# Reading side-chain replacements in a minibinder against ribosome-binding factor A

The starting design is a helical minibinder of 88 residues, and the prediction cannot say with confidence how it sits on its target, ribosome-binding factor A from Candidatus Limadaptatus. Nothing here is measured in a lab: every structure and every outcome is computed.

Target sequence: MKIKFERINSELRKQISLVIGSEMKDPRVSERIVGVTKVSVTPDLRFAKVYLSVFGEDREEIFSVIKSSAGFIRARLRERVDMRLVPELHFVLDNTEQRAAGIEKILAGLDIPKEDDGSDDGE

Starting design: SKKIRRAFRKLLIELLRMLLFLLRQYAFIHKGKAGEEKIRKYMIKEGKKLAKKYLKKYGKGFSKKEKKLFIKNGIKAAKLAIEYVKNQ

This is the structural model for those sequences.
């Protein structure tokens, strides 16, 4: 039973990610990276809570566009998943992923422009 | 300048956040079936693509040299992100 719901949640997360990433045509969504971080379906399979991570400016606006497109996304899911009843989607904005633990380690390995602090012309 | 260095660093952090989420999402969708080489090719392509996109939107104040460096960093960040996730 636990394994069945984990498989359903994983498949829904995968397919919702693909719909949002490749099938939504609104420029506000298509020009941004939107992550589906978690999906939690109810035991009766009627509802799915979908956690979104949106980066950059105007994340609230982009979230609102996706939320207003829930019907479109659900309709596309019907063609992508093998479920008799595709759950109704309820989107939640997930702010916790921005604390990604590896950013400082990766940043240390990158090349940042040297500080041009008063450039010693004189010499 | 200090302003340019600070702006460059901030934009690079945003690029890194996106790359880490893309990597996790890609790995999740394929659950290892894509293989390490496909993940690497995908991430390198996306790192370069995202770097160019961020420069177009936010990189107006950067010199040609700084823009080239930022794109190079996009590719390098994709490689380092893969290494970081592999070592967890």
């Amino acid at each position: 039973m636990k394994i069945k719901f984990e498989r359903i949640n994983s498949e829904l997360r995968k397919q919702i990610s693909l719909v949002i990433g490749s099938e939504m045509k609104d420029p506000r969504v298509s020009e941004r990276i939107v992550g589906v971080t978690k999906v939690s379906v109810t035991p009766d399979l009627r509802f799915a809570k979908v956690y979104l991570s949106v980066f950059g400016e105007d994340r609230e606006e982009i979230f609102s566009v996706i939320k207003s497109s829930a019907g479109f996304i659900r309709a596309r899911l019907r063609e992508r998943v093998d479920m008799r009843l595709v759950p109704e989607l309820h989107f939640v904005l997930d702010n916790t992923e921005q604390r990604a633990a590896g950013i400082e380690k990766i940043l240390a390995g990158l090349d940042i422009p040297k500080e041009d602090d008063g450039s010693d012309d004189g010499e | 300048s200090k302003k340019i260095r600070r702006a460059f660093r901030k934009l690079l952090i945003e690029l890194l956040r996106m790359l880490l989420f893309l990597l996790r999402q890609y790995a999740f969708i394929h659950k290892g079936k894509a293989g390490e080489e496909k993940i690497r090719k995908y991430m390198i392509k996306e790192g370069k693509k995202l770097a160019k996109k961020y420069l177009k939107k936010y990189g107006k104040g950067f010199s040609k040299k700084e823009k080239k460096l930022f794109i190079k960093n996009g590719i390098k960040a994709a490689k380092l992100a893969i290494e970081y996730v592999k070592n967890q």

Each variant is made from the best design so far, called the baseline, and compared with it. Replacements always refer to the binder.

## 1. p.Ile29Val

This replacement shortens a branched hydrophobic side chain in the binder's first helix, where Ile29 has no reliable target partner. Once p.Ile29Val is introduced, the binder is predicted to be neither tighter nor weaker. The pose stays uncertain, and the baseline is unchanged.

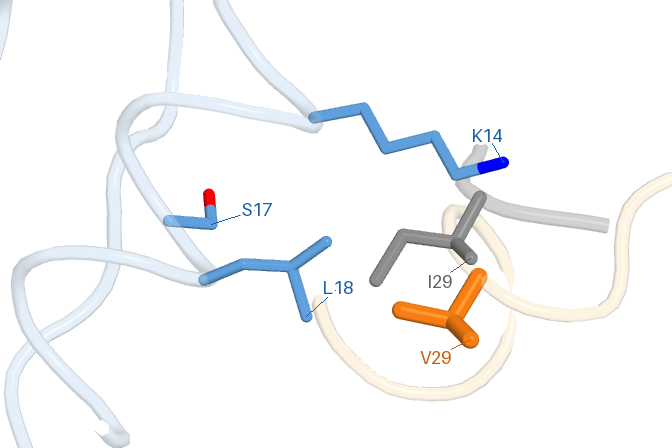
Close-up of p.Ile29Val with target Lys14, Ser17 and Leu18, showing the old side chain in gray, the new one in orange and target residues in blue. In every panel, a dashed line is a polar contact in that particular model; the description keeps to bonds found in a majority of the models.

## 2. p.Phe21Asn

Here a small polar amide replaces an aromatic ring in the first helix whose contacts are unknown. In terms of predicted binding, p.Phe21Asn is neither a gain nor a loss, so Phe21 stays. With neither design reliably docked, the tie says little about what the ring could contribute.

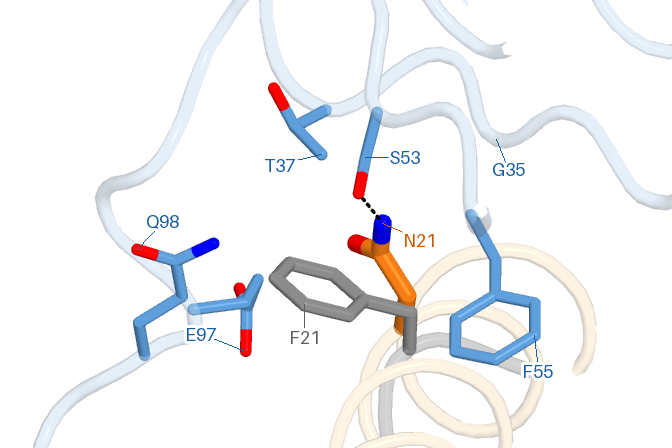
Close-up of p.Phe21Asn with target Thr37, Ser53, Phe55 and Glu97.

## 3. p.Arg9Lys

Arg9, in the first helix and without established contacts, trades one positively charged group for another. Predicted binding after p.Arg9Lys is about the same. This conservative swap leaves the placement unresolved and is not kept.

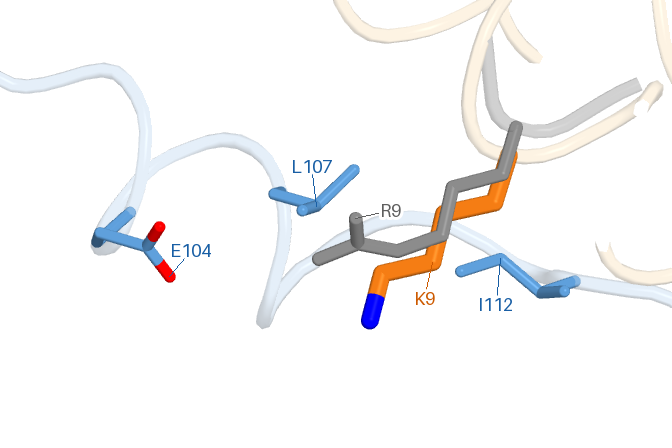
Close-up of p.Arg9Lys with target Glu104, Leu107 and Ile112.

## 4. p.Arg9Val and p.Leu69Arg

This variant removes a positive charge from the first helix and adds one to the third. Neither old residue has a known partner. If we introduce both replacements, what we expect to see is looser binding, so the baseline stands. There is still no dependable pose to explain the loss, and either replacement could be responsible.

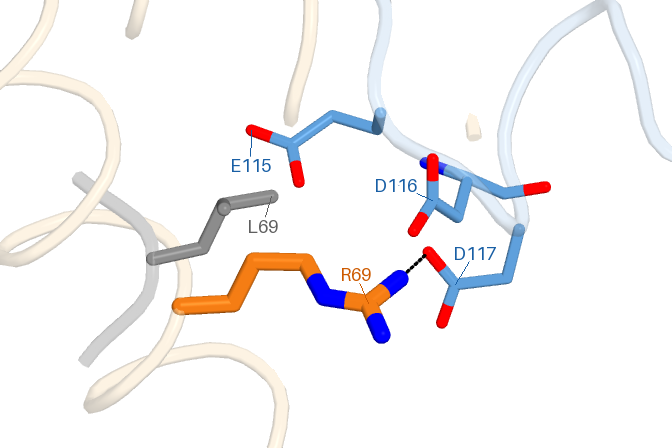
Close-up of p.Leu69Arg with target Glu115, Asp116 and Asp117, the old binder overlaid on the new pose.

## 5. p.Phe28Glu

An acid replaces the aromatic Phe28, late in the first helix and without assignable contacts. When placed in the baseline, p.Phe28Glu leaves modelled binding about where it was. Even this sharp change in chemistry yields no clear docking, and it is set aside.

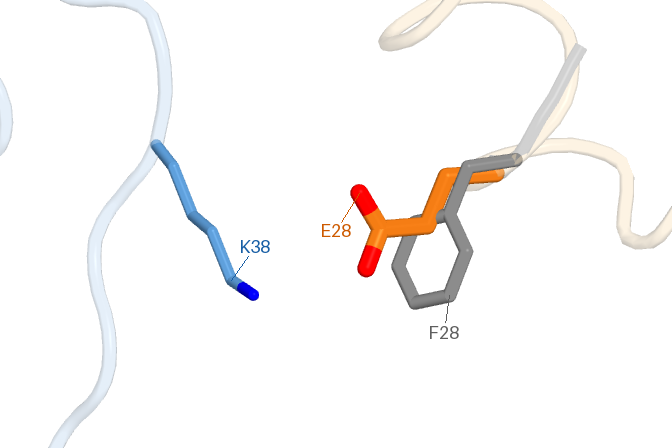
Close-up of p.Phe28Glu with target Lys38, the old binder overlaid on the new pose.

## 6. p.Gln25Arg

Gln25, another first-helix residue with no firm partner, becomes longer and positively charged. With p.Gln25Arg introduced, the binder is computed to hold on about as well as before. Arginine can form salt bridges, but no trustworthy pose emerges to show one, and glutamine stays.

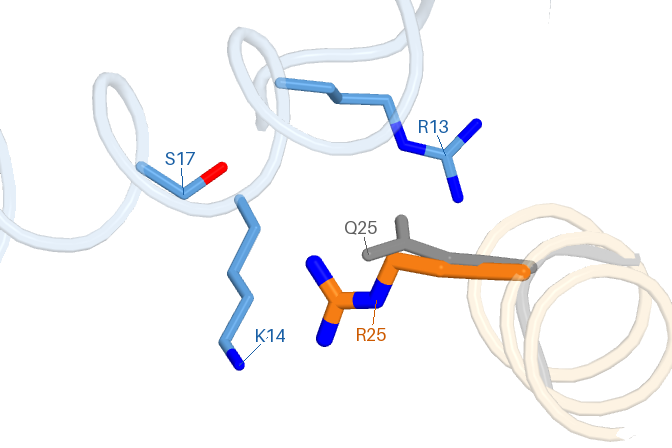
Close-up of p.Gln25Arg with target Arg13, Lys14 and Ser17, the old binder overlaid on the new pose.

## 7. p.Glu66Gln

This replacement neutralizes Glu66 in the third helix while keeping its shape. What the acid touches is unknown. For predicted binding, p.Glu66Gln is neither a step forward nor a step back. The binder's position remains in doubt, and the baseline carries on.

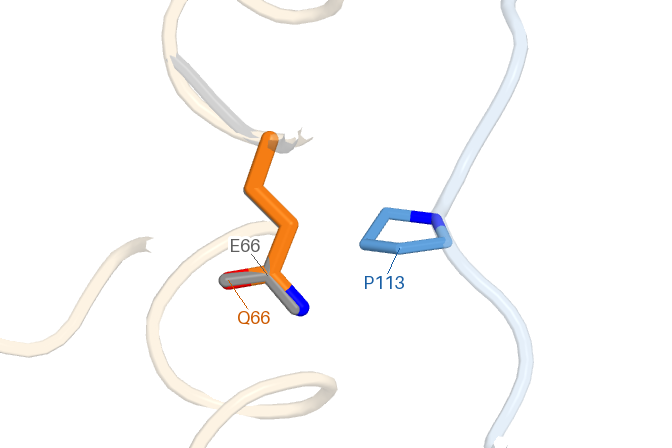
Close-up of p.Glu66Gln with target Pro113, the old binder overlaid on the new pose.

## 8. p.Arg17Gln

Arg17, midway along the first helix and with no defined contacts, loses its charge but stays polar. Modelled binding after p.Arg17Gln is essentially the same. Removing this charge is not enough to settle the pose, and the variant is dropped.

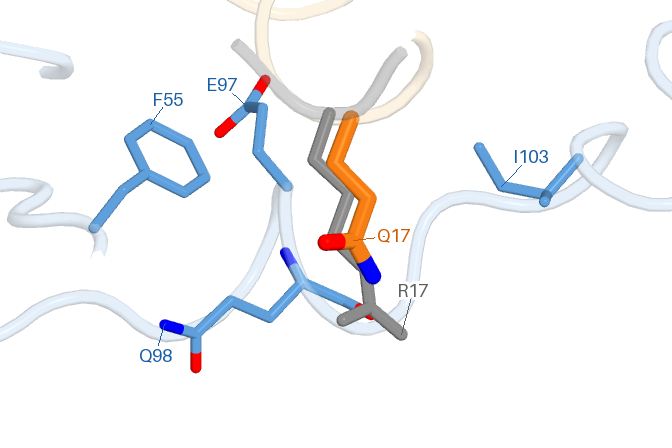
Close-up of p.Arg17Gln with target Phe55, Glu97, Gln98 and Ile103.

## 9. p.Ala81Lys

A long, charged lysine replaces the small Ala81 in the third helix, which has no known partner. If we introduce p.Ala81Lys, the prediction is looser binding, so alanine stays. The added bulk or charge may be awkward here, but there are no reliable contacts to support either explanation.

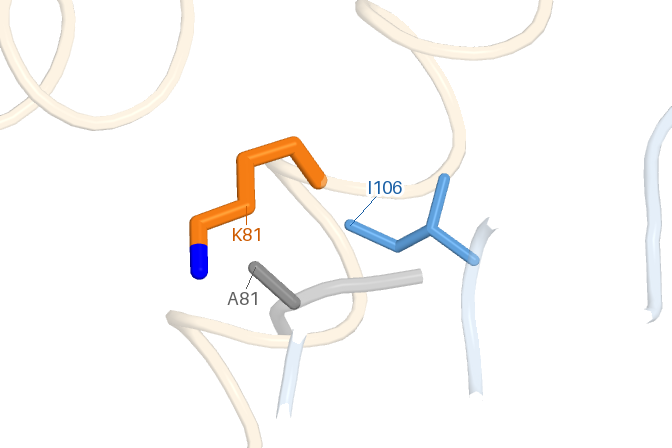
Close-up of p.Ala81Lys with target Ile106.

## 10. p.Arg17Ile and p.Met18Ile

Two flexible neighbors in the first helix, one charged and one nonpolar, both become isoleucine. Neither has established contacts beforehand. Placed in the baseline, the pair shifts predicted binding strongly for the better, and this variant becomes the new baseline.

The binder now has a confident pose. Its Ile17 rests against Gln98 and Ile103 in the target's helical region, while its Ile18 meets Ile33 and Phe55 on the target's strands. Compact, branched hydrocarbons plausibly suit these mostly nonpolar partners and help anchor the helix against both regions. The tie with p.Arg17Gln suggests that charge removal alone is not the reason, but neither isoleucine can be credited separately.

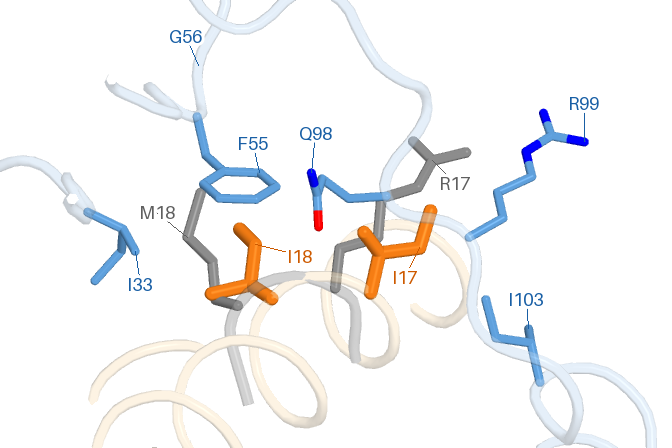
Close-up of p.Arg17Ile and p.Met18Ile with target Ile33, Phe55, Gln98 and Ile103.

## 11. p.Lys2Arg

Lys2, at the start of the first helix, only grazes target Glu115. Once p.Lys2Arg is introduced, the binder is predicted to be tighter, and the replacement is carried forward.

Arg2 makes fuller contact with that glutamate, probably because its broad, positively charged guanidinium group suits the target's acidic tail. The gain comes even though binder Lys31 loses a hydrogen bond to target Ser10 and binder Tyr58 leaves target Glu57.

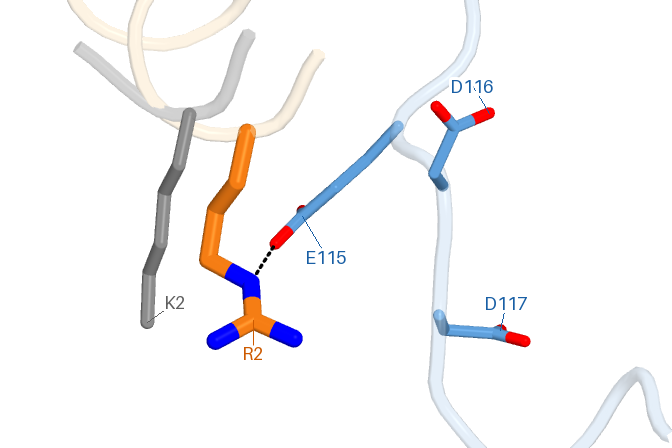
Close-up of p.Lys2Arg with target Glu115, Asp116 and Asp117.

## 12. p.Leu12Asp

Leu12 in the first helix lies against target Leu107, Leu110 and Ile112, and here it becomes a short acid. In terms of predicted binding, p.Leu12Asp is a step backward, so leucine stays.

Asp12 reaches only target Leu110, and binder Arg9 loses its salt bridge with target Glu104. Binder Leu16, Glu66 and Leu69 pick up contacts with target Leu110, Pro113 and Ile112, respectively, without making up the difference. A carboxylate is costly to strip of water and probably covers this oily patch poorly.

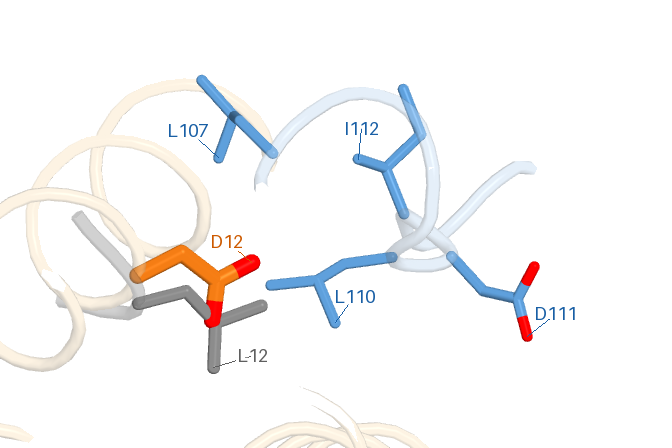
Close-up of p.Leu12Asp with target Leu107, Leu110, Asp111 and Ile112.

## 13. p.Leu80Asp

Leu80, in the third helix, sits against target Ile106 and Gly109. Predicted binding after p.Leu80Asp is far weaker, and the baseline is retained.

The binder no longer docks with any confidence. Neither of those target side chains can balance a negative charge, so the likely cause is the exchange of nonpolar packing for an acid that prefers water.

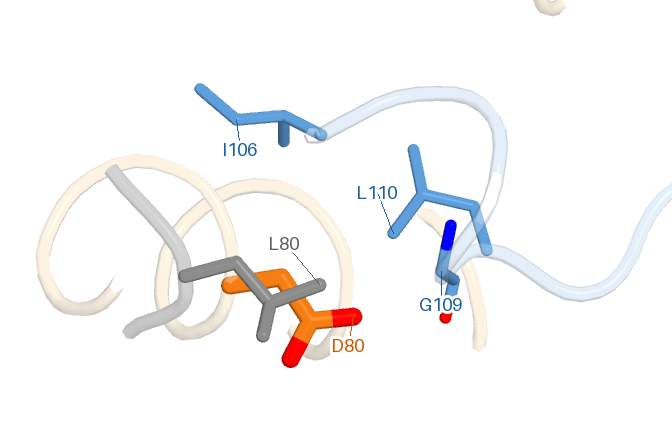
Close-up of p.Leu80Asp with target Ile106, Gly109 and Leu110, the variant overlaid on the earlier design's pose.

## 14. p.Ser1Asp and p.Ile17Met

Ser1, at the binder's tip, just brushes target Asp116, while Ile17 rests on target Gln98 and Ile103. If we introduce p.Ser1Asp and p.Ile17Met together, we expect much looser binding, so neither is kept.

Asp1 has no lasting target contact, Met17 only skims target Ile103, and binder Ile29 loses target Ser17. Aspartate may be repelled by the acidic tail, and flexible methionine may fit less snugly than isoleucine. This variant cannot separate the two effects.

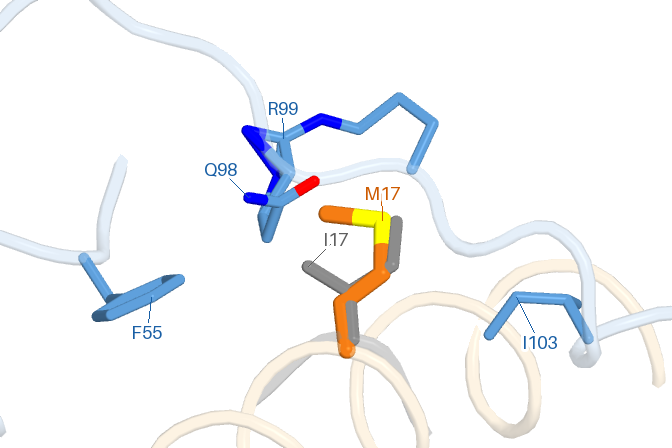
Close-up of p.Ile17Met with target Phe55, Gln98, Arg99 and Ile103.

## 15. p.Leu16Val

Leu16 in the first helix contacts Ile103, Ile106 and Leu107 on a target helix. The smaller valine of p.Leu16Val, placed in the baseline, favorably shifts modelled binding, and this variant becomes the baseline.

Val16 keeps target Ile103 and Ile106 but gives up Leu107. Binder Ile13 loses target Ile103, and binder Ile29 moves from target Ser17 and Leu18 to Lys14. A shorter side chain may let the helix seat more comfortably, though the contacts alone do not explain the gain.

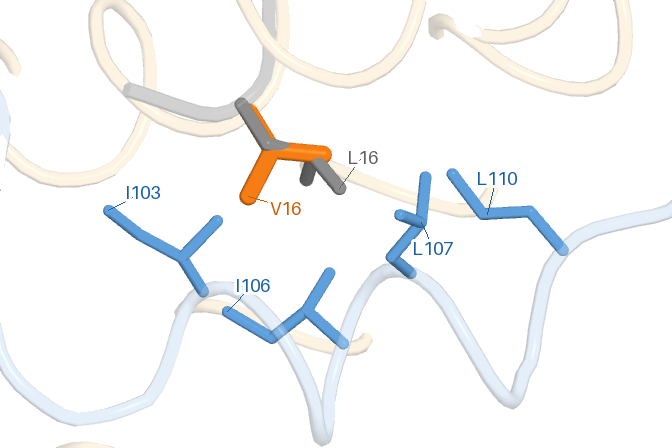
Close-up of p.Leu16Val with target Ile103, Ile106, Leu107 and Leu110.

## 16. p.Lys33Pro

Lys33 lies in the loop after the binder's first helix and makes no persistent target contact. Once p.Lys33Pro is introduced, the binder is predicted to be much weaker, so lysine stays.

Pro33 has no stable partner either, and binder Ile29 loses target Lys14, which seems too little to explain such a drop. Proline restricts the backbone and lacks an amide hydrogen, so it may distort the loop and disturb how the helices are presented.

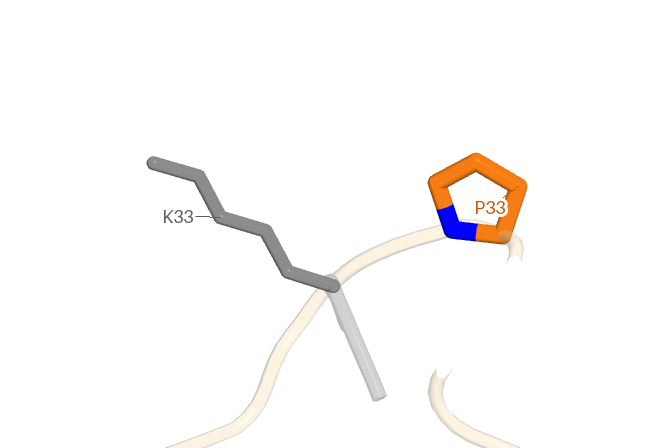
Close-up of p.Lys33Pro, the old binder overlaid on the new pose, with no target residue near enough to draw.

## 17. p.Leu80Met

Leu80, against target Ile106 and Gly109, now becomes an unbranched residue of similar size. In terms of computed binding, p.Leu80Met is neither a gain nor a loss, and the baseline keeps leucine.

Met80 holds the same partners, although binder Arg9 loses its salt bridge with target Glu104. Taken with the aspartate variant, this suggests that the position needs nonpolar bulk but tolerates some variation in shape.

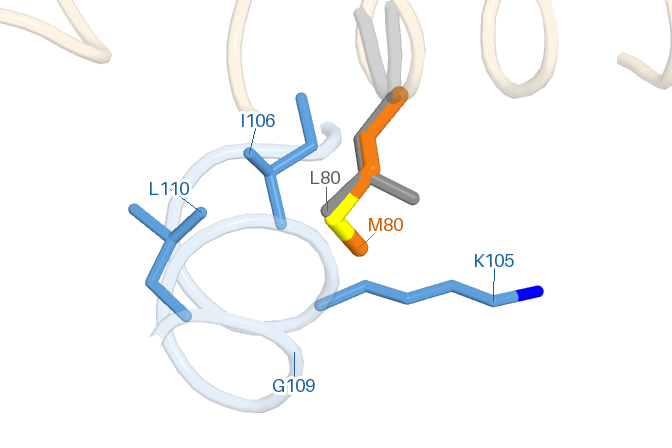
Close-up of p.Leu80Met with target Lys105, Ile106, Gly109 and Leu110.

## 18. p.Ile13Met

Ile13 in the first helix leans on target Leu107. Predicted binding after p.Ile13Met is about the same, so the replacement is not carried forward.

Met13 still touches that leucine, and binder Arg9 now does too, while binder Arg2 loses a salt bridge with target Glu115. Either hydrophobic side chain appears adequate here.

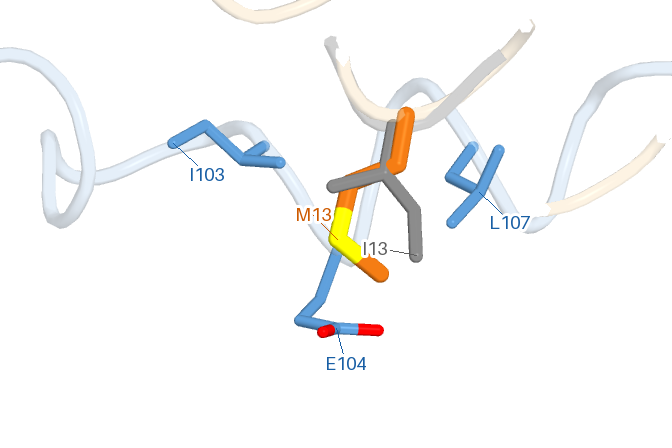
Close-up of p.Ile13Met with target Ile103, Glu104 and Leu107.

## 19. p.Gly61Lys

Gly61 sits in a binder loop with no regular target contact. If we introduce p.Gly61Lys, we expect steady binding, and the baseline stands. Lys61 finds no lasting partner either, so its charge is probably accommodated in solvent.

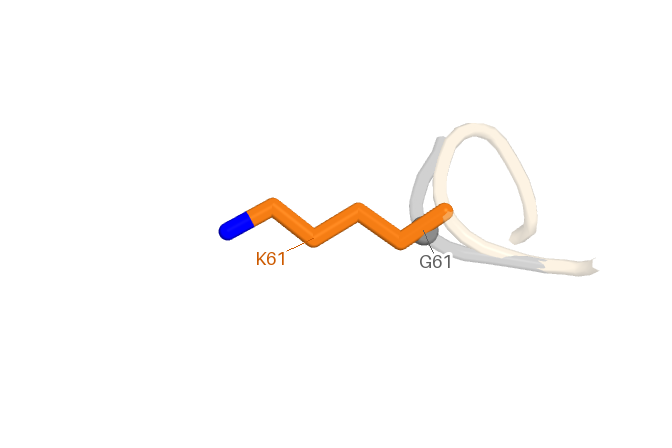
Close-up of p.Gly61Lys, with no target residue near enough to draw.

## The final design and what the target wants

The best design overall is variant 15, which carries p.Lys2Arg, p.Leu16Val, p.Arg17Ile and p.Met18Ile. It has a confidently modelled interface and is predicted to bind far better than the start.

Final design: SRKIRRAFRKLLIELVIILLFLLRQYAFIHKGKAGEEKIRKYMIKEGKKLAKKYLKKYGKGFSKKEKKLFIKNGIKAAKLAIEYVKNQ

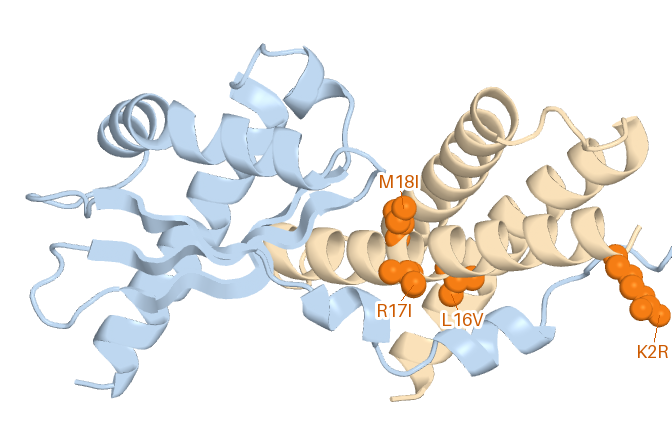
The whole final complex, with the target in pale blue, the binder in pale orange and side chains that differ from the start as orange spheres.

The predictions favor a hydrophobic face that covers the target's surface from Ile103 to Ile112. The binder's first helix supplies Phe8, Leu12, Ile13, Val16 and Leu20, and its third supplies Ala77, Leu80 and Tyr84. Valine is preferred to leucine at position 16, while methionine is tolerated at 13 and 80.

They also favor the binder's isoleucine pair at 17 and 18, which links target Glu97, Gln98 and Ile103 to Ile33 and Phe55 on the strands. Binder Phe21 spreads across those strands, and Phe28 lies on target Ser10, Arg13 and Lys14. Both rings were replaced only before a pose emerged, so their importance in this interface is untested.

Around this core, the model pairs positive charges with the target's acids: binder Arg2 with Glu115, Arg9 with Glu104 and Lys76 with Asp111. Of these, only arginine at position 2 is supported by a predicted gain. Binder Gln25, Lys31 and Asn73 add hydrogen bonds to target Arg13, Ser10 and the Asp111 backbone, respectively.

The predictions argue against aspartate at binder position 12 and especially 80, proline at 33, and aspartate at 1 combined with methionine at 17. What they favor is a well-fitted nonpolar core, an undisturbed loop after the first helix, and arginine facing the target's acidic tail.